# Exploring a nanobody's interface with a nucleotidyltransferase

The target is a nucleotidyltransferase from a Chloroflexota bacterium: MTRLHTDHPLVQVETDLDGVPTLLRLNGVTHGEVGICNRWLVDDDWWREPVARHYYKLVTRDGLLCTVYLDEIRGTWHLERIFD

The starting nanobody, numbered sequentially along its chain, is: QVQLVESGGGLVQAGGSLRLSCAASGSTSGINATGWYRQAPGKQRELVAVINYFGTERYADSVEGRSTISSDNAKNTVYLQLSSLKPEDTAVYYCNAGKILDFDDDEYEDYWGQGTQVTVSS

Co-folded model of the target and the binder:
């Protein structure tokens, strides 16, 4: 059994058909109607540990501003940071 | 609780093609990604290709343009088609599947097959 490291914890994200986030669930709280502030890709193809991440800076209806990313290798969404 | 069985390896001449298969059984619902890794003697295991639950495909630079990963959800099987094979592609190819066990505790579990040998001769 392998546990993920917790510096970027798992987060649940729902997306539209194009894969763009529409809803975020964090710590049991649903944050619907997200707005996309920014998006970018990180694609660092080291032979042994390639990094393929699609980052989104989001704002939620209730005022949460955060960065999440999709780890395209594992198919998992992660919370990178929350902005105060 | 997920068992992965690879098949389709073998000996092939340079320039040839192979299709590798990875059949999954057991508790296969909720798999987030399935992929192929390879390991040549004396080298570290490296990513070859992956397909995630959204359908995104990623390929190592060394096989991009020469490989295709695909899934058949009805058969719980993921395929890797390799073409234009080179002696450098000689390795044991392993299937990997990962799934989230627990969001709150960041539990993610990887499952590995036994591997299938691919040997590319000059």
């Amino acid at each position: 059994m392998t546990r993920l490291h917790t510096d970027h914890p798992l987060v649940q994200v729902e997306t539209d058909l194009d894969g763009v986030p529409t809803l975020l669930r964090l710590n049991g709280v649903t944050h619907g109607e997200v707005g996309i502030c920014n998006r970018w890709l990180v694609d660092d193809d080291w032979w042994r540990e390639p990094v393929a991440r699609h980052y989104y800076k989001l704002v939620t209806r209730d005022g949460l501003l955060c960065t999440v990313y999709l780890d395209e290798i594992r198919g998992t969404w992660h919370l990178e940071r929350i902005f105060d | 609780q997920v068992q992965l069985v690879e098949s389709g390896g073998g000996l092939v001449q340079a320039g040839g093609s192979l299709r590798l298969s990875c059949a999954a059984s057991g508790s296969t619902s909720g798999i987030n990604a399935t992929g192929w890794y390879r390991q040549a003697p004396g080298k570290q295991r490296e990513l070859v290709a992956v397909i995630n639950y959204f359908g995104t495909e990623r390929y190592a630079d060394s096989v991009e343009g020469r490989s295709t990963i695909s899934s058949d959800n009805a058969k719980n099987t993921v395929y890797l088609q390799l073409s234009s094979l080179k002696p450098e592609d000689t390795a044991v190819y392993y299937c990997n599947a990962g799934k989230i066990l627990d969001f709150d505790d960041d539990e993610y579990e990887d499952y590995w097959g036994q591997g299938t040998q691919v040997t590319v001769s000059s």

All structures and effects below come from a prediction model, not from measurement, and real binding may differ.

## R58Q/D106E

If the binder carried R58Q/D106E, would it bind more strongly? No, binding is predicted to weaken sharply. In the reference (the best design so far), CDR2's Arg58 forms salt bridges with target Asp43 and Glu72, while CDR3's Asp106 hydrogen-bonds to the backbone of target Leu10. The variant has no reliable pose. Glutamine's lack of charge is a plausible cause, though the longer Glu106 may contribute.

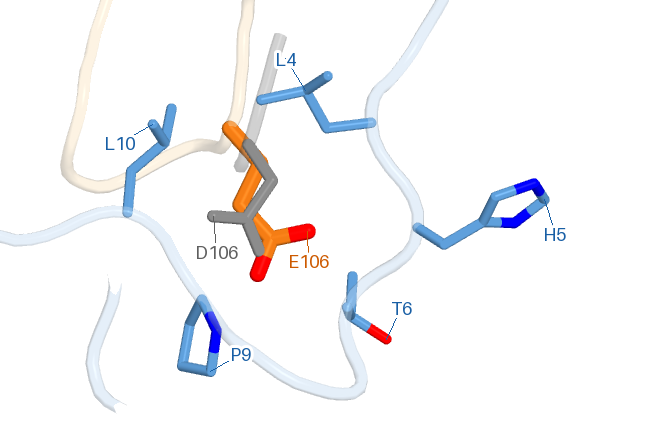
D106E overlaid on the reference pose near target Pro9 and Leu10, with the old side chain gray, the new one orange and target residues blue. Dashes in these pictures mark polar contacts in a single prediction; the text goes by what most predictions agree on, which may be fewer bonds.

## F54Y/E109L

Would F54Y/E109L strengthen the binder's grip? No, predicted binding stays roughly where it is. In CDR2, Phe54 only grazes target Thr15, whereas tyrosine rests against Leu70 and Trp77 and hydrogen-bonds to the latter. In CDR3, Leu109 trades glutamate's faint contact with target Met1 and Thr2 for packing against Arg3. The new contacts bring no net gain, and the reference stands.

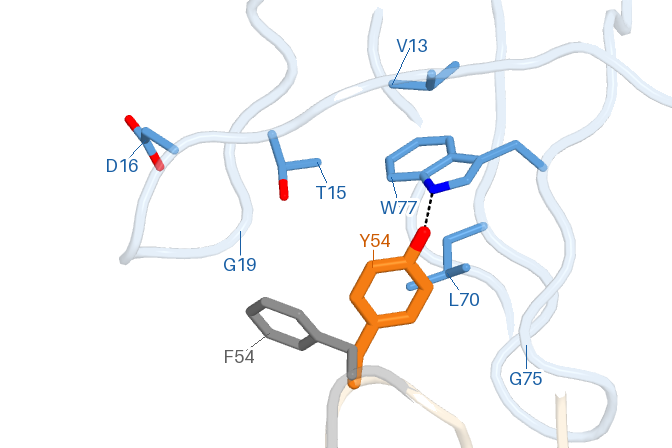
F54Y beside target Thr15, Leu70 and Trp77.

## N32H/I100R

Is complex formation favoured or disfavoured by N32H/I100R? Strongly disfavoured, the model predicts. CDR1's Asn32 normally hydrogen-bonds to the backbone of target Gly75, and CDR3's Ile100 lies against target Leu10 and Thr76. No dependable pose emerges. Histidine may be too bulky, or arginine's charge may suit that largely nonpolar patch poorly.

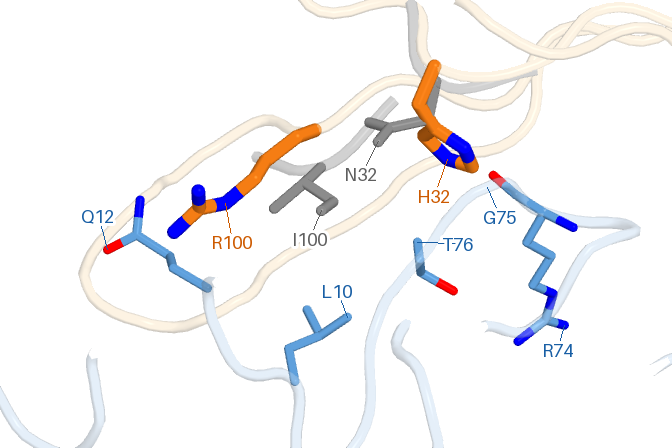
N32H and I100R overlaid on the reference pose near target Leu10, Gly75 and Thr76.

## T56Y/D105W

Does T56Y/D105W bind better or worse than the reference? Worse; predicted binding drops. CDR2's Thr56 sits against target Glu72, while CDR3's Asp105 has no lasting contact. The variant's placement is uncertain, so it is unclear whether tyrosine crowds Glu72 or tryptophan disturbs CDR3.

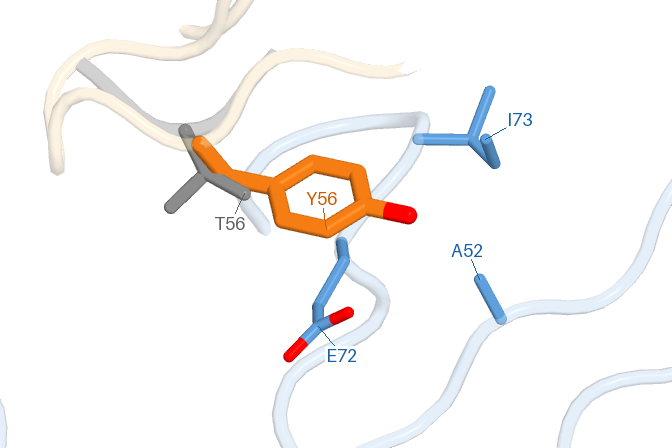
T56Y beside target Ala52, Glu72 and Ile73.

## D106N/Y108E

Would binding get stronger with D106N/Y108E? No, it is expected to become much weaker. Both positions are in CDR3: Asp106 touches target Pro9 and bonds to Leu10, while Tyr108 lies against target Arg74 and Thr76 and hydrogen-bonds to the Arg74 backbone. The model cannot place the variant with confidence. Losing the ring's packing may matter in this setting, but neither substitution is isolated.

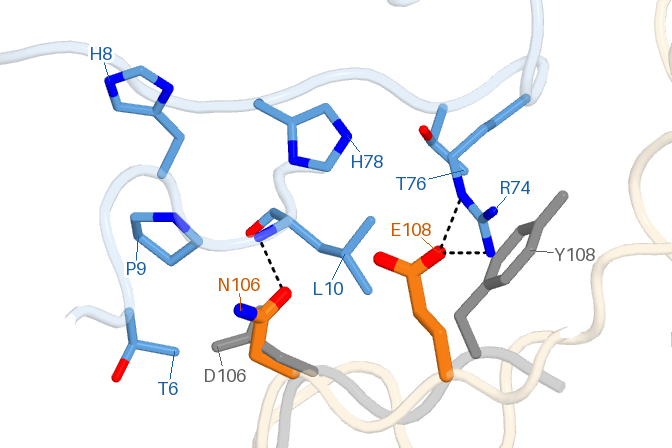
D106N and Y108E near target Pro9, Leu10, Arg74 and Thr76.

## F103Y/D106N

Would F103Y/D106N tighten the grip? Yes, it strengthens predicted binding. In CDR3, Tyr103 covers target Leu10, Val11 and Gln12 just as phenylalanine does. Asn106 keeps the hydrogen bond to Leu10, packs against that residue instead of Pro9, and adds a backbone-to-backbone bond with target Leu4.

CDR3 seems to settle against the target's N-terminal strand, though the credit belongs to the pair. Since this variant also carries Asn106, that residue alone is unlikely to explain the previous result. This becomes the reference.

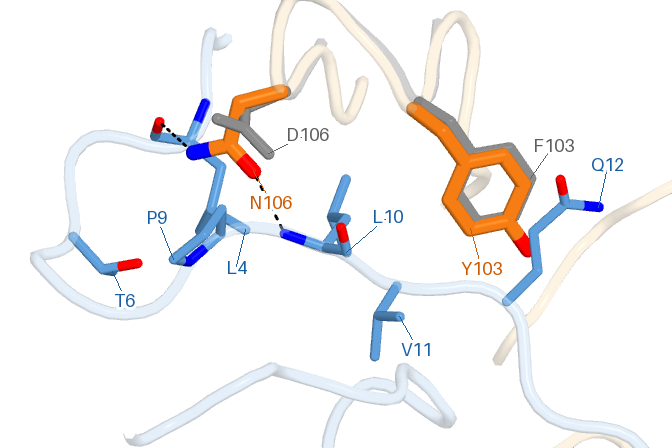
F103Y and D106N near target Leu4, Leu10, Val11 and Gln12.

## A33L/V50T

Does A33L/V50T favour or disfavour the complex? The model strongly disfavours it. CDR1's Ala33 nestles against target Arg74, and CDR2's Val50 against target Ile73. The variant finds no convincing pose. Leucine may overfill the space alanine occupies, or threonine's hydroxyl may be a poor partner for the nonpolar Ile73.

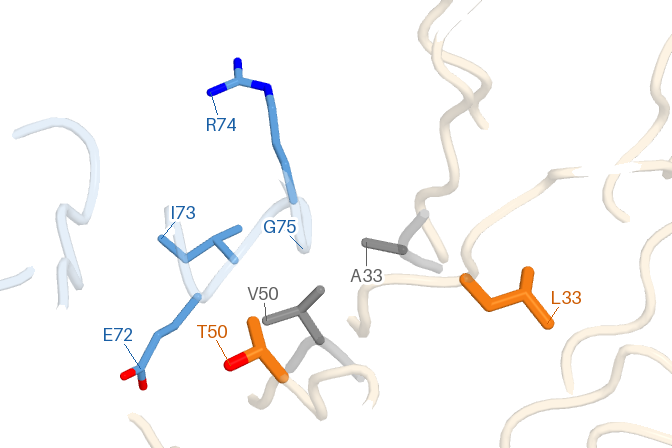
A33L and V50T beside target Ile73 and Arg74.

## D104E/Y108E

Is D104E/Y108E a better or worse binder than the reference? Better; predicted binding improves. CDR3 position 104 makes no stable contact either way. Glu108 gives up tyrosine's contacts but forms salt bridges with target Arg3 and Arg74, hydrogen-bonds to His5 and pairs its backbone with Arg3. Binder Asn106 gains a backbone bond with target His5, and binder Asn96 bonds to Arg74, although binder Asn32 loses its bond to Gly75.

An acid suits this positively charged patch. Yet Y108E appeared in an earlier setback, so its value apparently depends on Tyr103, Glu104 or both. This is the new reference.

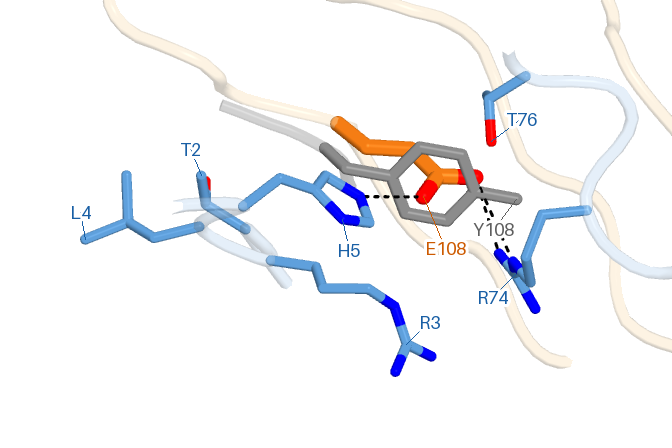
Y108E among target Arg3, His5 and Arg74.

## I100F/E109P

If the binder carried I100F/E109P, would it hold on more tightly? No, a large loss is predicted. In the reference's CDR3, Ile100 touches target Leu10 and Thr76, and Glu109 now hydrogen-bonds to target Thr2 and the Met1 backbone. With no trustworthy pose, the cause is open: phenylalanine may be too large, while proline lacks glutamate's polar group and could kink the chain beside the target's strand.

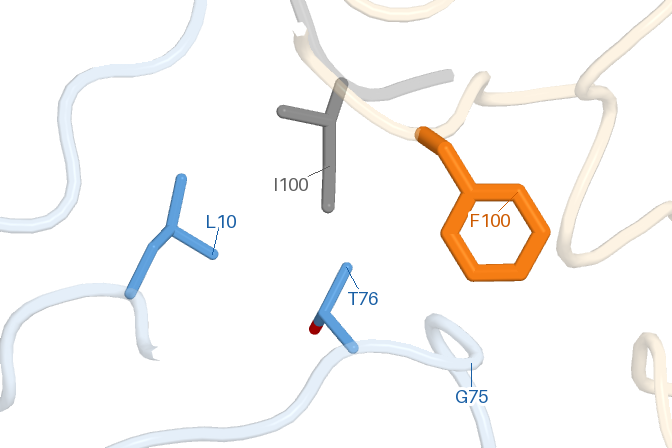
I100F overlaid on the reference pose near target Leu10 and Thr76.

## N96E/I100V

Would N96E/I100V firm up the grip? No, modelled binding stays about the same. At the base of CDR3, Glu96 turns asparagine's hydrogen bond with target Arg74 into a salt bridge. The shorter Val100 keeps target Leu10 but no longer reaches Thr76, and binder Asn32 regains its bond to Gly75. Gains and losses may cancel, and the reference is unchanged.

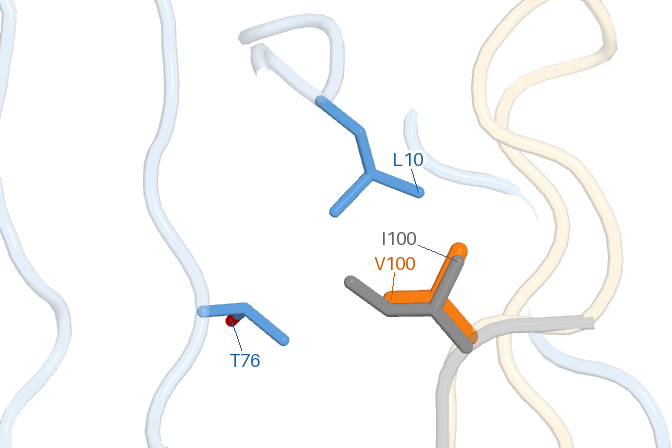
I100V beside target Leu10 and Thr76.

## E108K/E109Q

Is complex formation helped or hindered by E108K/E109Q? It is predicted to be greatly hindered. CDR3's Glu108 bridges target Arg3 and Arg74, while Glu109 bonds to target Met1 and Thr2. The variant removes both negative charges and has no settled pose. Repulsion between lysine and the two arginines is a likely cause, though Gln109 may share the blame.

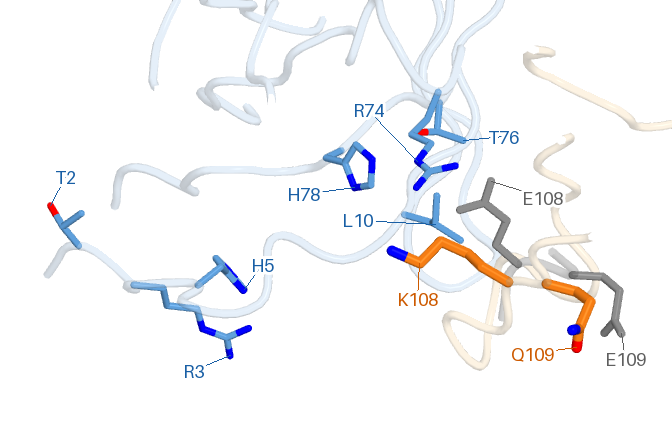
E108K and E109Q near target Thr2, Arg3 and Arg74.

## E107I/D110G

Does E107I/D110G bind better or worse? Much worse, according to the model, which offers no reliable pose. In the reference's CDR3, Glu107 rests against target Thr2, and Asp110 pairs its backbone with target Met1 while forming salt bridges with Arg3 and Arg74. Glycine cannot make those bridges and may loosen the loop, but Ile107 could also be costly.

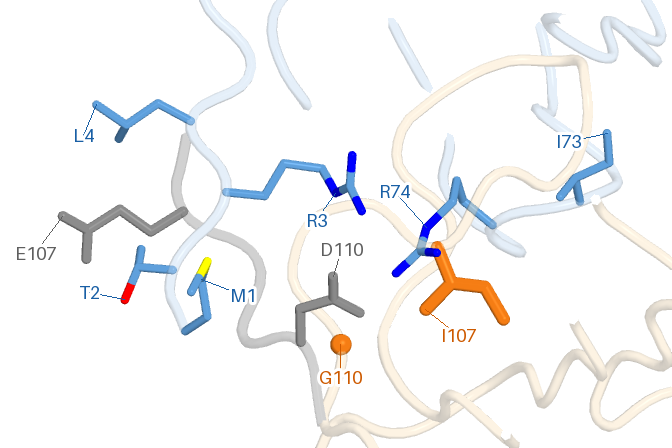
E107I and D110G overlaid on the reference pose near target Met1, Thr2, Arg3 and Arg74.

## A33V/E107L

Would binding get stronger with A33V/E107L? No, it is expected to weaken markedly. CDR1's Val33 still touches target Arg74, and CDR3's Leu107 adds target Leu4 to glutamate's contact with Thr2. Elsewhere, binder Tyr53 loses its hydrogen bond to target Trp77, and binder Phe54 shifts from target Asp18 and Gly19 to Trp77. These contacts do not clearly explain so large a drop. As with A33L/V50T, extra bulk at position 33 is one suspect.

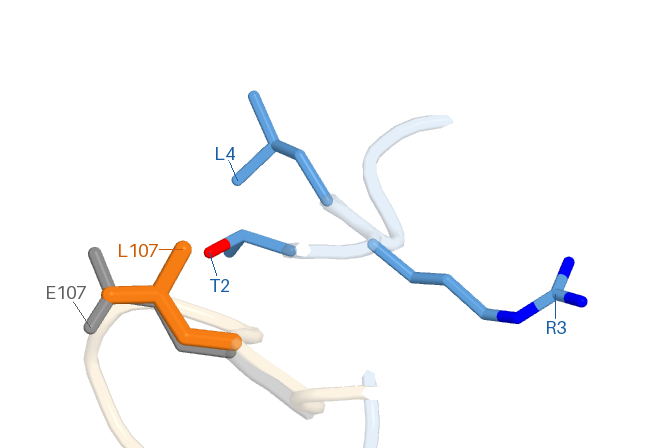
E107L beside target Thr2 and Leu4.

## Y103F/N106G

Would Y103F/N106G strengthen the grip? No, the predicted grip is far weaker. In CDR3, Phe103 covers the same three target residues as tyrosine. Gly106 keeps the backbone bond with target His5 but loses asparagine's packing against His5 and Pro9 and its hydrogen bond to Leu10. Binder Asn96 also lets go of target Arg74. The missing side chain at 106 seems the likelier cause, although tyrosine's hydroxyl disappears too.

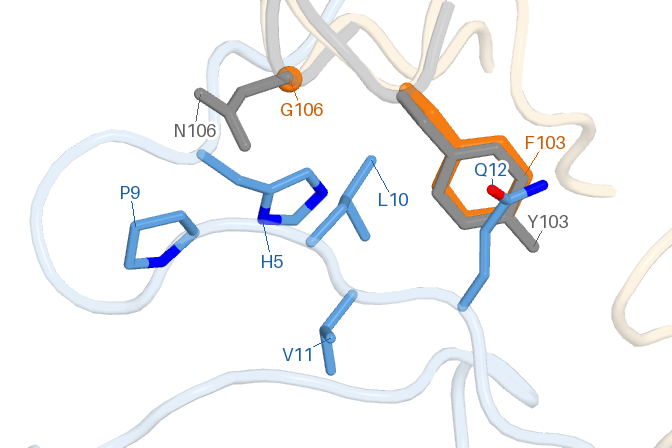
Y103F and N106G near target His5, Pro9, Leu10 and Gln12.

## F54Y/T56I

Is the complex favoured or disfavoured by F54Y/T56I? Favoured, the model predicts. In CDR2, Phe54 has been lying against target Asp18 and Gly19; tyrosine instead packs against Leu70 and Trp77 and hydrogen-bonds to Trp77, a bond that binder Tyr53 gives up. Ile56 presses against target Glu72, which threonine now only brushes, probably by offering more nonpolar surface.

F54Y made the same contacts alongside E109L without a gain, so the benefit may rely on Ile56 or the remodelled CDR3. This variant becomes the reference.

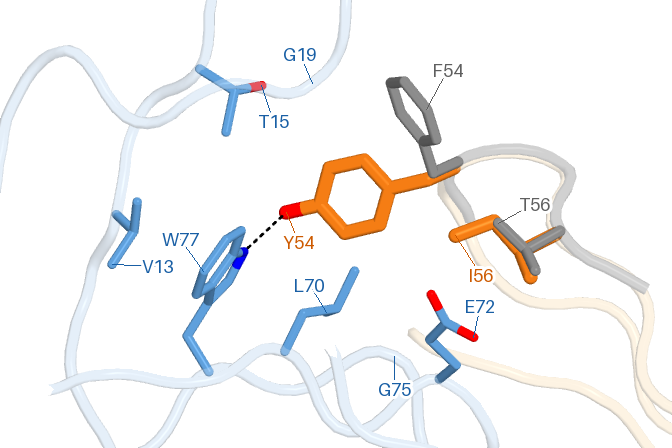
F54Y and T56I near target Leu70, Glu72 and Trp77.

## N32G/D102S

Does N32G/D102S bind better or worse than the reference? Better; computed binding improves. CDR1's Asn32 currently bonds to the backbone of target Arg74 and packs against Gly75 and Thr76, whereas glycine hardly touches the target. Its neighbour Ala33, however, gains a backbone-to-backbone bond with Arg74. CDR3 position 102 just skims target Leu10 either way, and binder Ile100 loses its Leu10 contact.

Removing a side chain may let the CDR1 backbone approach more closely, though Ser102 could contribute. Both substitutions are carried forward.

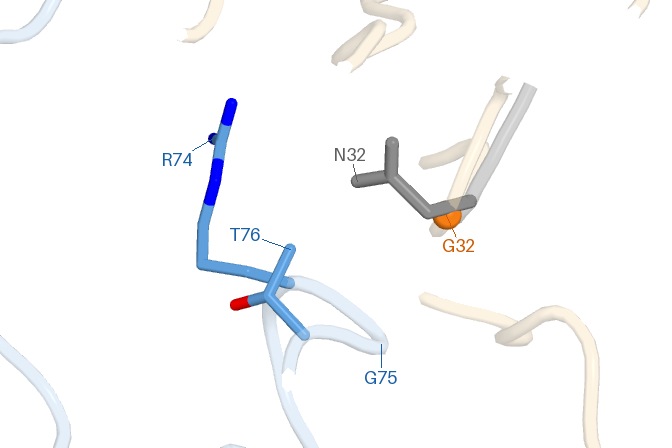
N32G beside target Arg74, Gly75 and Thr76.

## R58Y/N106T

If the binder carried R58Y/N106T, would binding get stronger? No, it is predicted to fall steeply, leaving no dependable pose. Tyrosine in CDR2 cannot replace Arg58's salt bridges with target Asp43 and Glu72. In CDR3, the shorter threonine may miss Asn106's contacts with target His5, Pro9 and Leu10. Either loss could be responsible.

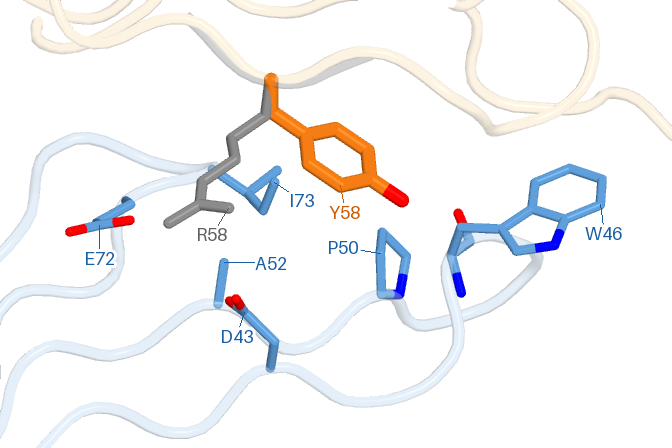
R58Y overlaid on the reference pose near target Asp43 and Glu72.

## V50M/E107S

Would V50M/E107S strengthen the binder's hold? No, the model expects a much weaker one and cannot position the variant reliably. CDR2's Val50 fits against target Ile73, and CDR3's Glu107 now lies along target Thr2 and Leu4. Methionine may be too long for the first site, or serine may give up useful length or charge at the second.

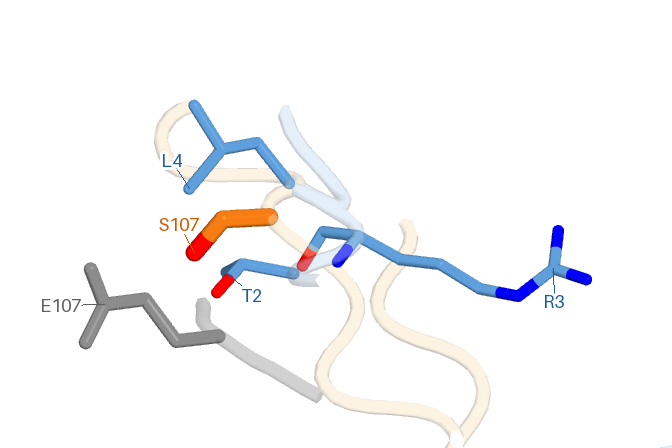
E107S beside target Thr2, Arg3 and Leu4.

## What the predictions favour

The best design carries N32G/F54Y/T56I/D102S/F103Y/D104E/D106N/Y108E. It has a confidently modelled interface and is predicted to bind far better than the starting nanobody.

Its sequence is: QVQLVESGGGLVQAGGSLRLSCAASGSTSGIGATGWYRQAPGKQRELVAVINYYGIERYADSVEGRSTISSDNAKNTVYLQLSSLKPEDTAVYYCNAGKILSYEDNEEEDYWGQGTQVTVSS

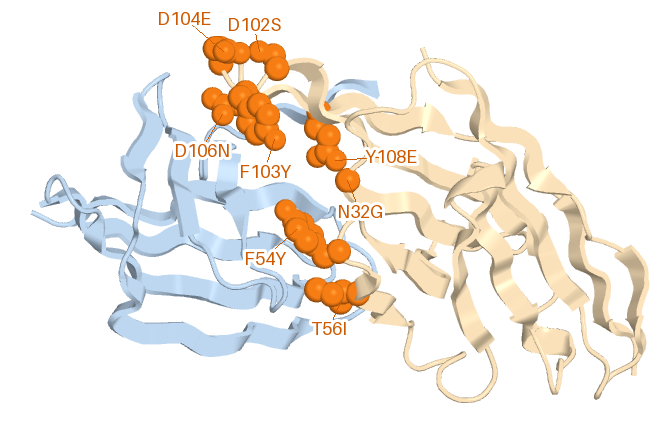
The final complex, with the target pale blue, the binder pale orange and side chains that differ from the start as orange spheres.

The predictions favour an acidic CDR3 running along the target's N-terminal strand. Binder positions 106, 108 and 110 make backbone bonds with target His5, Arg3 and Met1, while Glu108 and Asp110 offer negative charge to target Arg74 and Arg3. Glu107 and Glu109 line the same strand. Asn106 reaches target Leu10, Tyr103 covers Leu10 through Gln12, and a medium aliphatic residue suits position 100.

In CDR2, the model favours a positive Arg58 facing target Asp43 and Glu72, a compact nonpolar Val50 against Ile73, and Tyr54 with Ile56 against Leu70, Trp77 and Glu72. In CDR1, it favours small residues, Gly32 and Ala33, beside target Arg74.

Since substitutions came in pairs, the warnings are tentative. The predictions argue against bulk at binder positions 32 and 33, large side chains at 100, replacing Val50 or Arg58, shortening Asn106, and stripping the acids from positions 107 to 110.